# A nanobody interface with subtilisin inhibitor 1

The starting design was a 126-residue nanobody (VHH) directed at subtilisin inhibitor 1 from Triticeae, possibly a single domain of that protein. All structures and outcomes here were computed, and none was tested experimentally.

Target sequence: MSTAKTSWPEVVGWPAAQAVTQVGTDRPDVAIEVLPSGTNVTPGFSNKRVRVFFDGTGSVEATPTVG

Starting design: EVQLLESGGGLVQAGDSLRLSCAASGRTSSLVAMGWFRQAPGKEREFVAAIVLRLDMTYYADSVKGRFTISRDNAKNTVYLQMNSLKPEDTAIYYCAADEIFRIGRTIPAENFDYWGQGTQVTVSS

Folding the sequences together gives this model.
């Protein structure tokens, strides 16, 4: 096992529920945070966190990444 | 600040249904998730169900899947737990919980939620 996945560009535009499932399948070791677009978040990096931001249609707005 | 008020608990017989309500008041526009936890005597508070409010994404503990349904009413900032086919092991105090983010890992622990109601007792007799 070389490098764990840290970015999900392929889920942009998906329904948020499907993206959460995909991230959880790919990285069962991370906590997934689900947040509305434009939410202010605490600064800092975590190698065990992936944030999924959703827009007004319920779709993933930006590439989820570890951080 | 957010306040949560549960209602709908009671004493029922095994096989009966019961509907819990949780009304949120205060600064509710920042809420992202609401859910239900329960605590039986001598046990730790355990996850029952959660909903991501604007997405209607729902999650259930394995022990209640197919029997319980979480839903919401946007007009009243109210979340419901419809509990069908109740069993004596469902006997517990049921707590409404809410938070400004939804966080899920391998589990949905109580520590993920900042706001809590006082709880409503559900007792299921055999």
């Amino acid at each position: 096992m070389s490098t764990a996945k840290t970015s999900w560009p392929e889920v942009v535009g998906w329904p948020a529920a499907q993206a959460v499932t995909q991230v959880g399948t790919d990285r069962p070791d991370v906590a997934i945070e689900v947040l509305p677009s434009g939410t202010n978040v605490t600064p800092g990096f975590s190698n065990k966190r992936v944030r999924v931001f959703f827009d007004g249609t319920g779709s993933v707005e930006a590439t989820p990444t570890v951080g | 600040e957010v306040q949560l008020l549960e209602s709908g608990g009671g004493l029922v017989q095994a096989g009966d249904s019961l509907r819990l309500s949780c009304a949120a008041s205060g600064r509710t526009s920042s809420l992202v998730a609401m859910g239900w936890f329960r605590q039986a005597p001598g046990k730790e508070r355990e996850f029952v169900a959660a909903i991501v409010l604007r997405l209607d994404m729902t999650y259930y503990a394995d022990s209640v899947k197919g029997r319980f349904t979480i839903s919401r009413d946007n007009a009243k900032n109210t979340v419901y737990l419809q509990m069908n086919s109740l069993k004596p092991e469902d006997t517990a105090i049921y707590y409404c919980a809410a938070d400004e983010i939804f966080r899920i890992g391998r589990t949905i622990p109580a520590e993920n939620f900042d706001y809590w109601g006082q709880g409503t007792q559900v007792t299921v007799s055999s």

Numbering is sequential along each chain and follows no antibody scheme.

The binder's CDR3 lay along a target strand, where F102 and I104 made backbone hydrogen bonds with target V34 and I32, respectively. F102 also packed on target V34, I101 rested on target E33 and L35, and R103 lay over target A31 while forming a salt bridge with target E33.

In CDR2, R54 leaned on target F54, L55 nestled among target A16, F54 and G58, and M57 covered the target helix at A16, A17 and V20. V32 in CDR1 touched target P36.

Each mutant was built on and compared with the reference, the best design up to that point.

## The strand pairing and the helix face

Bearing Y59P+F102V+I104V, the binder was predicted to bind far less strongly. No reliable pose emerged. Y59 had only grazed target V20, but F102 and I104 had paired with the target strand. Valine can make the same backbone bonds, so lost side-chain bulk or a proline-distorted framework seemed likelier causes.

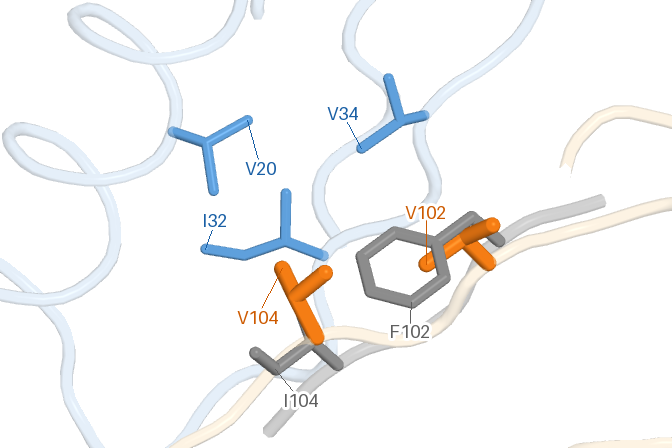
I104V and F102V near target V20, I32 and V34, with old side chains gray, new ones orange and target residues blue. Only one of the repeated predictions is pictured each time, with dashes for its possible hydrogen bonds; the text goes by what most predictions agree on, which may be fewer bonds.

The computed binding verdict on L55M+M57L+R106F was much worse, again without a dependable pose. R106 had just brushed target P28 and D29. Swapping leucine and methionine kept CDR2 hydrophobic but moved a branched side chain from the target's A16/F54 patch to its helix, suggesting that shape mattered here.

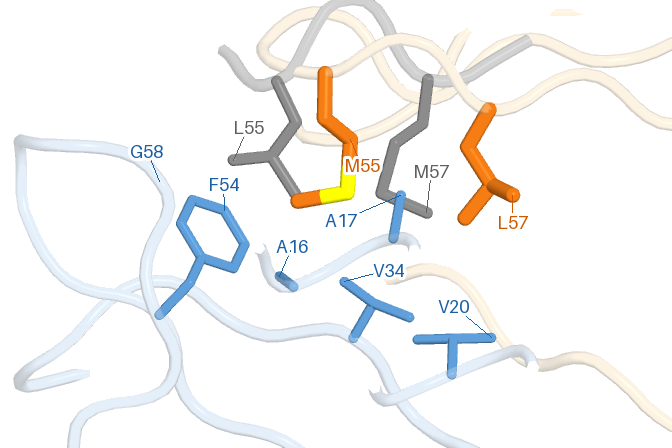
L55M and M57L with target A16, A17, V20 and F54.

Relative to the reference, Y59D+F102L seemed to strongly disfavor the modelled complex. The binder could not be placed with confidence. Leucine lacks the flat ring that had covered target V34, and aspartate put a charge at a position that had bordered nonpolar target V20. Either could have been responsible.

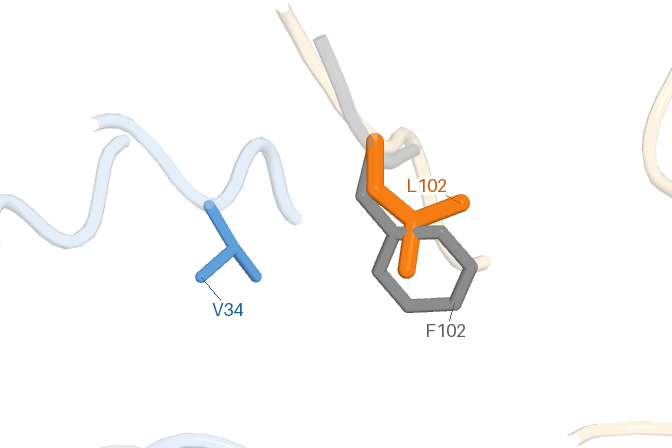
F102L beside target V34.

R54V+F102H read as a large loss for predicted binding and left the pose uncertain. Valine is much shorter than the arginine that had reached target F54. Histidine kept a ring at 102, but a smaller, polar one, probably a poorer partner for target V34.

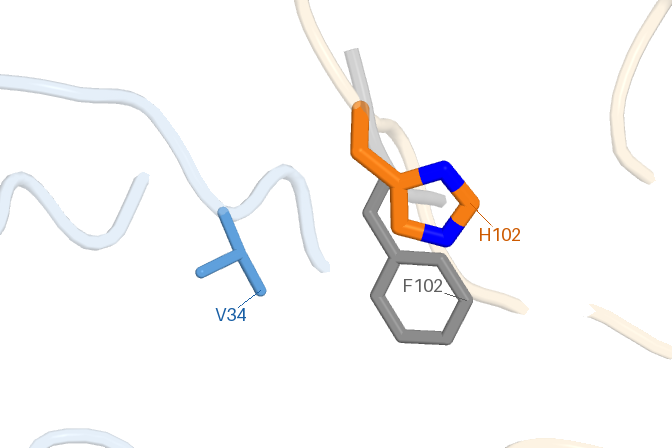
F102H beside target V34.

## The loop supports and the contacts they present

When the binder underwent M34V+A110P+D114K, its complex was expected to form more readily. None of these positions held a steady target contact before or after, so contacts did not explain the gain. Proline may have stiffened CDR3, or the valine and the charge reversal may have altered how the loops were supported. This mutant became the reference.

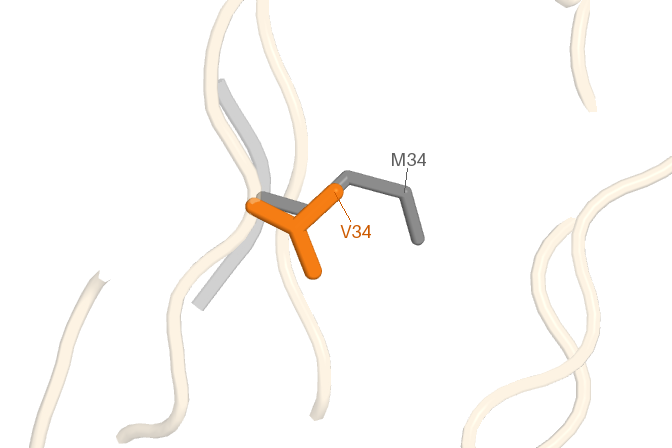
M34V, with no target residue near enough to be drawn.

With R54I+L55I+I101P, the binder was predicted to hold the target much less strongly, and no trustworthy pose was found. R54 and L55 had both packed on target F54, and I101 on target L35. Isoleucine branches close to the backbone and proline restricts it, so both loops may have struggled to fit.

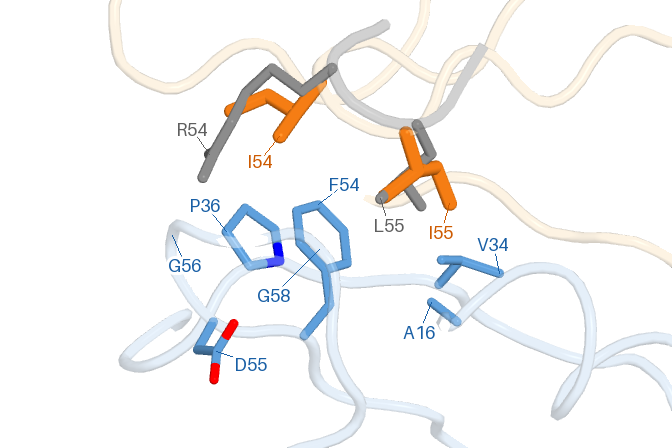
L55I and R54I with target A16, V34, P36 and F54.

For I101L+I104L+G105R, the computed verdict was worsened binding. L101 still met target L35, and L104 kept the backbone bond to target I32. R105 packed on target A31, which glycine had scarcely reached, while binder M57 and R103 picked up target A16 and A31, respectively. The extra contact did not pay, perhaps because the loop needed glycine's flexibility.

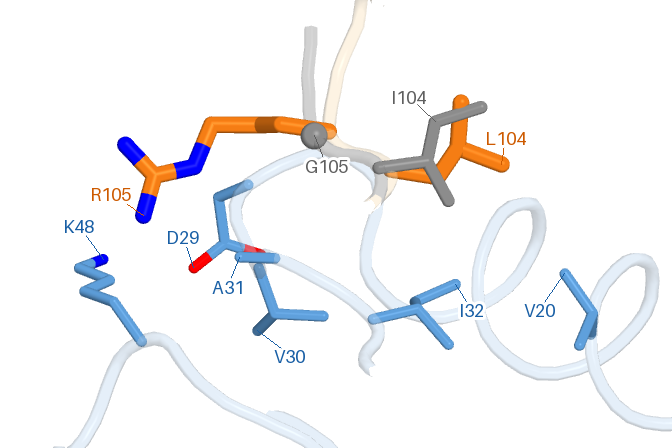
I104L and G105R with target V20, V30, A31 and I32.

## The patch around target F54 and the adjoining strand

Compared with the reference, V32L+T107G appeared to favor the predicted complex. Binder V32 had touched target P36, whereas the longer leucine reached target F54, joining R54 and L55 around that ring. This plausibly completed a hydrophobic cluster, although position 107, without steady target contact in either form, may have helped through loop shape. Both replacements were carried into the new reference.

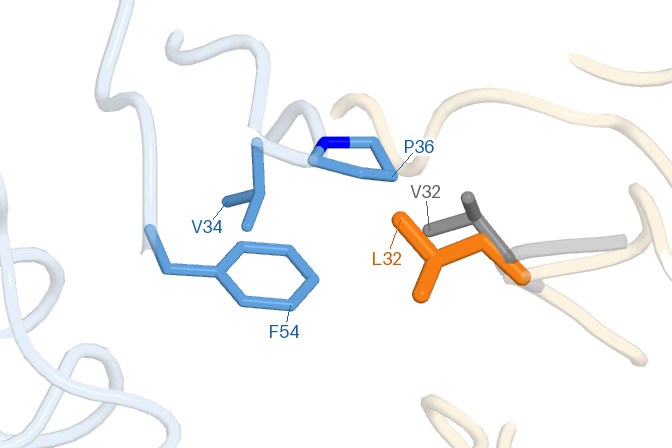
V32L with target V34, P36 and F54.

R54G+I104L+P109L amounted to a loss for modelled binding. Glycine gave up the arginine's packing on target F54, while L104 retained the backbone bond to target I32. Position 109 stayed clear of the target. Uncovering the aromatic ring was the most visible change, though removing a proline could also have loosened CDR3.

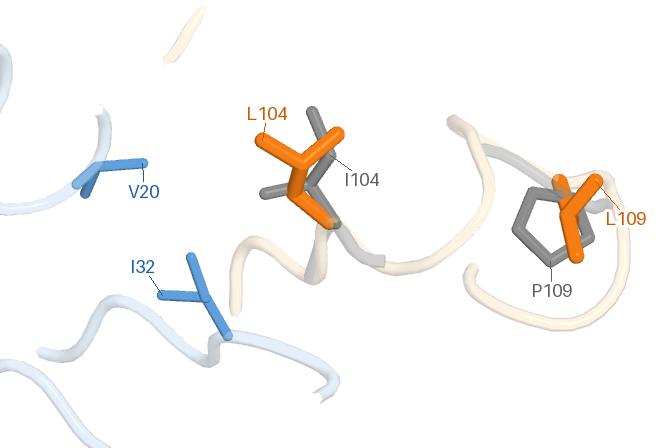
I104L and P109L with target V20 and I32.

Once the binder carried L55M+I101F, its complex was expected to form far less readily. M55 kept target A16 and F54 but traded G58 for V34. F101 kept target L35 and traded E33 for T39. Binder R54 also lost its hold on target F54, so the new shapes may have displaced a neighbor as well as shifting their own contacts.

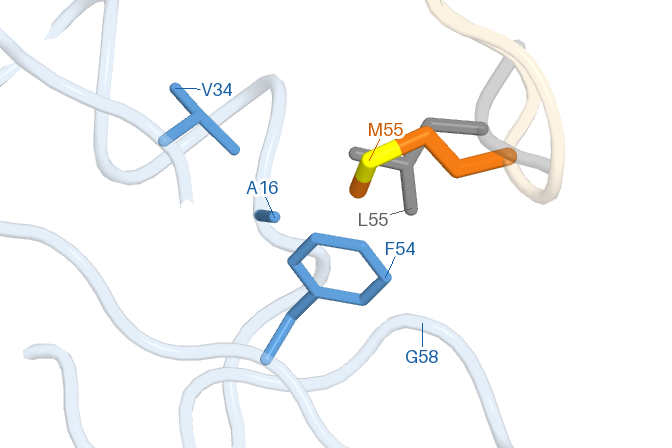
L55M with target A16, V34, F54 and G58.

Bearing D56G+I104L, the binder had about the same predicted binding strength. Neither aspartate nor glycine at 56 engaged the target steadily, and L104 preserved the bond to target I32, as suits an interaction made through the backbone. The pair appeared tolerated but was not carried forward.

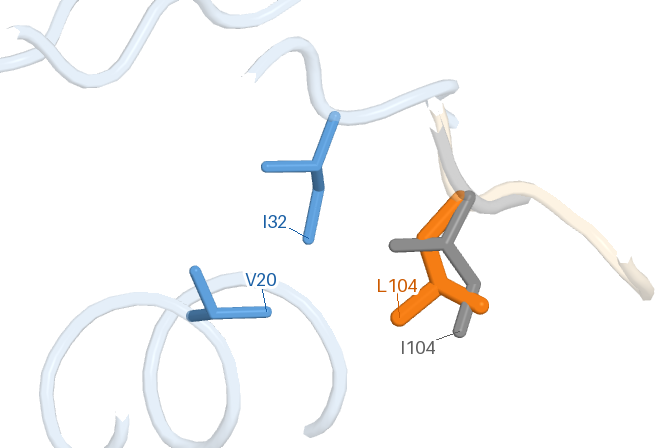
I104L with target V20 and I32.

The computed verdict on R54G+D56G+I104L was sharply worsened binding. Position 56 remained out of contact and the bond to target I32 persisted, but position 54 no longer touched target F54. This mutant differed from the previous one only by R54G, isolating that replacement as costly in this background. Lost packing was a likely reason, possibly compounded by the flexibility of two nearby glycines.

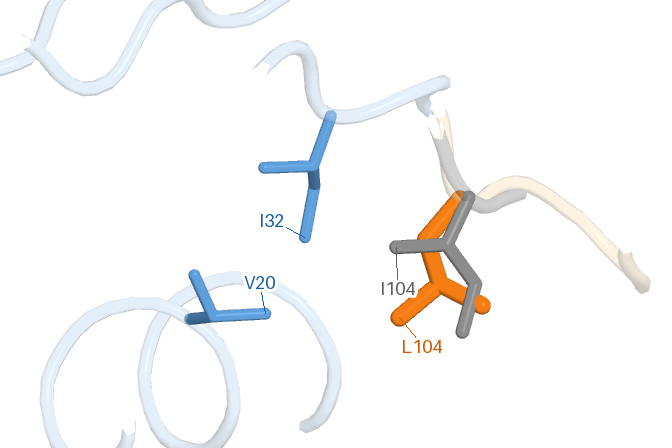
I104L alongside target V20 and I32.

## The helix, the salt bridge and the CDR2 tip

Against the reference, M57F+I104V seemed to disfavor the modelled complex. M57 had rested on target A17, and phenylalanine covered target A16 as well. V104 kept the backbone bond to target I32. The contacts offered no clear explanation, though a rigid ring may have fitted the helix less well than flexible methionine, or valine may have filled too little space.

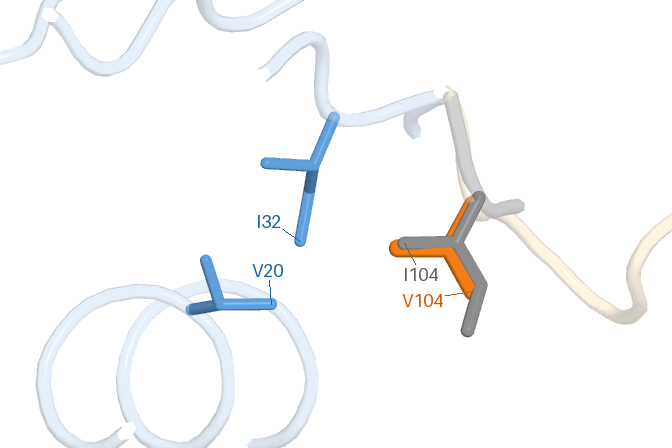
I104V with target V20 and I32.

L32M+R103Y+G105I came out as a large loss for predicted binding. M32 added target P36 to its contact with target F54, and I105 packed on target A31. Y103 still lay against target E33 but, being uncharged, could not form the salt bridge. That missing charge pair was a plausible cause, along with crowding at the former glycine.

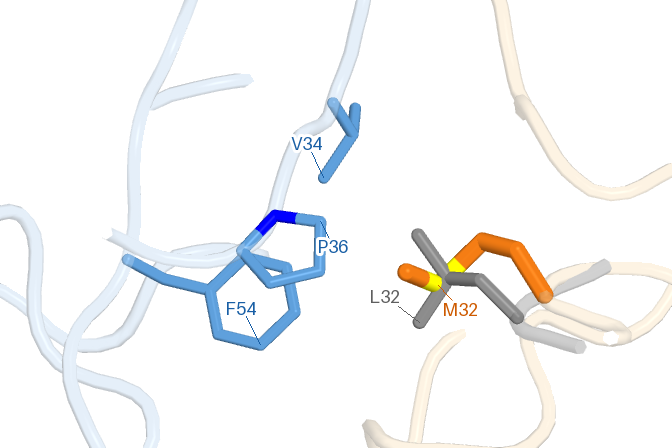
L32M with target V34, P36 and F54.

With L55T+F102I+R103A in the binder, the complex was expected to form much less readily, and its pose was unresolved. Threonine put a small polar group where leucine had met target A16, F54 and G58. Isoleucine removed the ring over target V34, and alanine removed the charge facing target E33. Their separate costs could not be told apart.

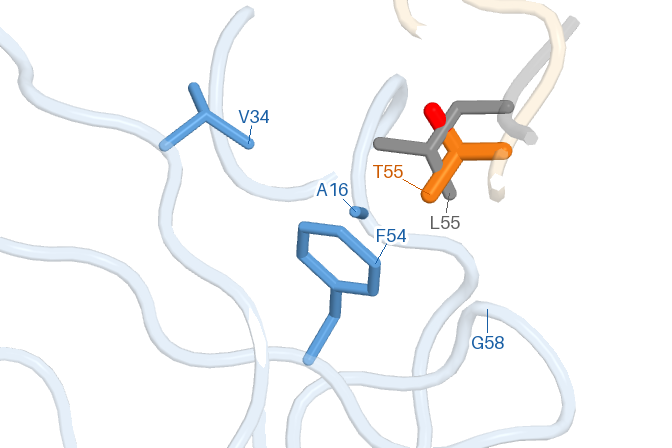
L55T with target A16, V34, F54 and G58.

Carrying L32R+L55F+I101V, the binder was predicted to bind far more weakly. R32 touched target P36 instead of F54, withdrawing from the hydrophobic cluster and bringing a charge beside it. F55 and V101 kept their predecessors' target partners, A16, F54 and G58 for the former and E33 and L35 for the latter, although the same partners need not have meant an equally snug fit.

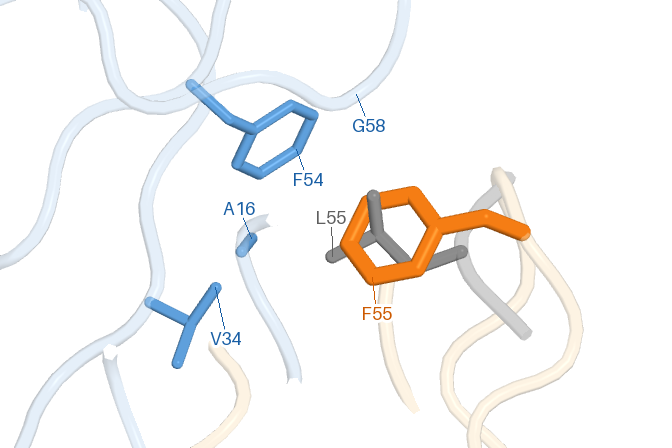
L55F with target A16, V34, F54 and G58.

For L53I+R54L+P109D, the modelled verdict was poorer binding. L54 still packed on target F54, and positions 53 and 109 had no steady target contact before or after, so contacts alone did not account for the decline. Arginine's long, flat-ended side chain may have suited the ring better, or the other replacements may have unsettled the loops.

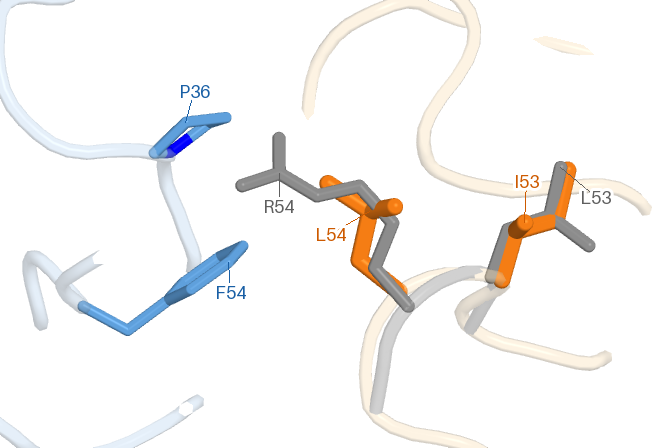
R54L and L53I with target P36 and F54.

## What the target wants from a binder

The best design carried V32L+M34V+T107G+A110P+D114K. It was predicted to bind better than the start, with a confidently modelled interface.

Final design: EVQLLESGGGLVQAGDSLRLSCAASGRTSSLLAVGWFRQAPGKEREFVAAIVLRLDMTYYADSVKGRFTISRDNAKNTVYLQMNSLKPEDTAIYYCAADEIFRIGRGIPPENFKYWGQGTQVTVSS

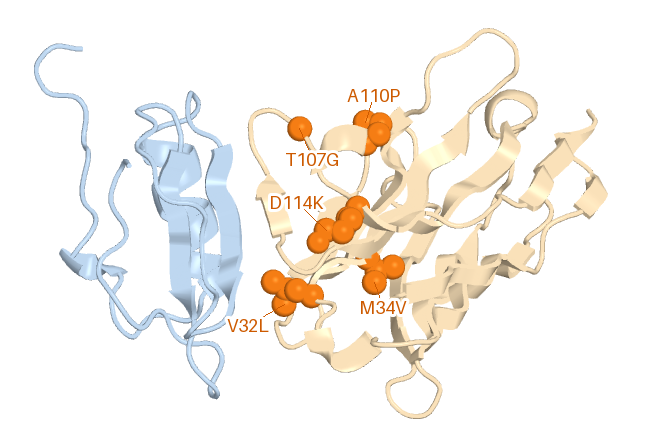
The final complex, with the target pale blue, the binder pale orange and side chains that differ from the start as orange spheres.

The predictions favored a CDR3 that paired its backbone with target V34 and I32 through binder positions 102 and 104. Along that stretch they favored isoleucine at 101 against target E33 and L35, phenylalanine at 102 over target V34, and positively charged arginine at 103 opposite target E33. Position 104 appeared to accept leucine as well as isoleucine.

Around target F54, the preferred binder residues were leucine at 32, long-chained arginine at 54 and leucine at 55, with flexible methionine at 57 against target A17. Away from the interface, V34, G107, P110 and K114 in the binder accompanied the predicted gains.

The clearest thing to avoid was stripping the side chain from binder position 54. Every mutant that replaced L55, I101, F102 or R103, or put a large side chain at 105, also fared worse, though always with other replacements present. Overall, the predictions favored preserving the strand pairing, the salt bridge and close packing on target F54 over adding bulk to reach more of the target.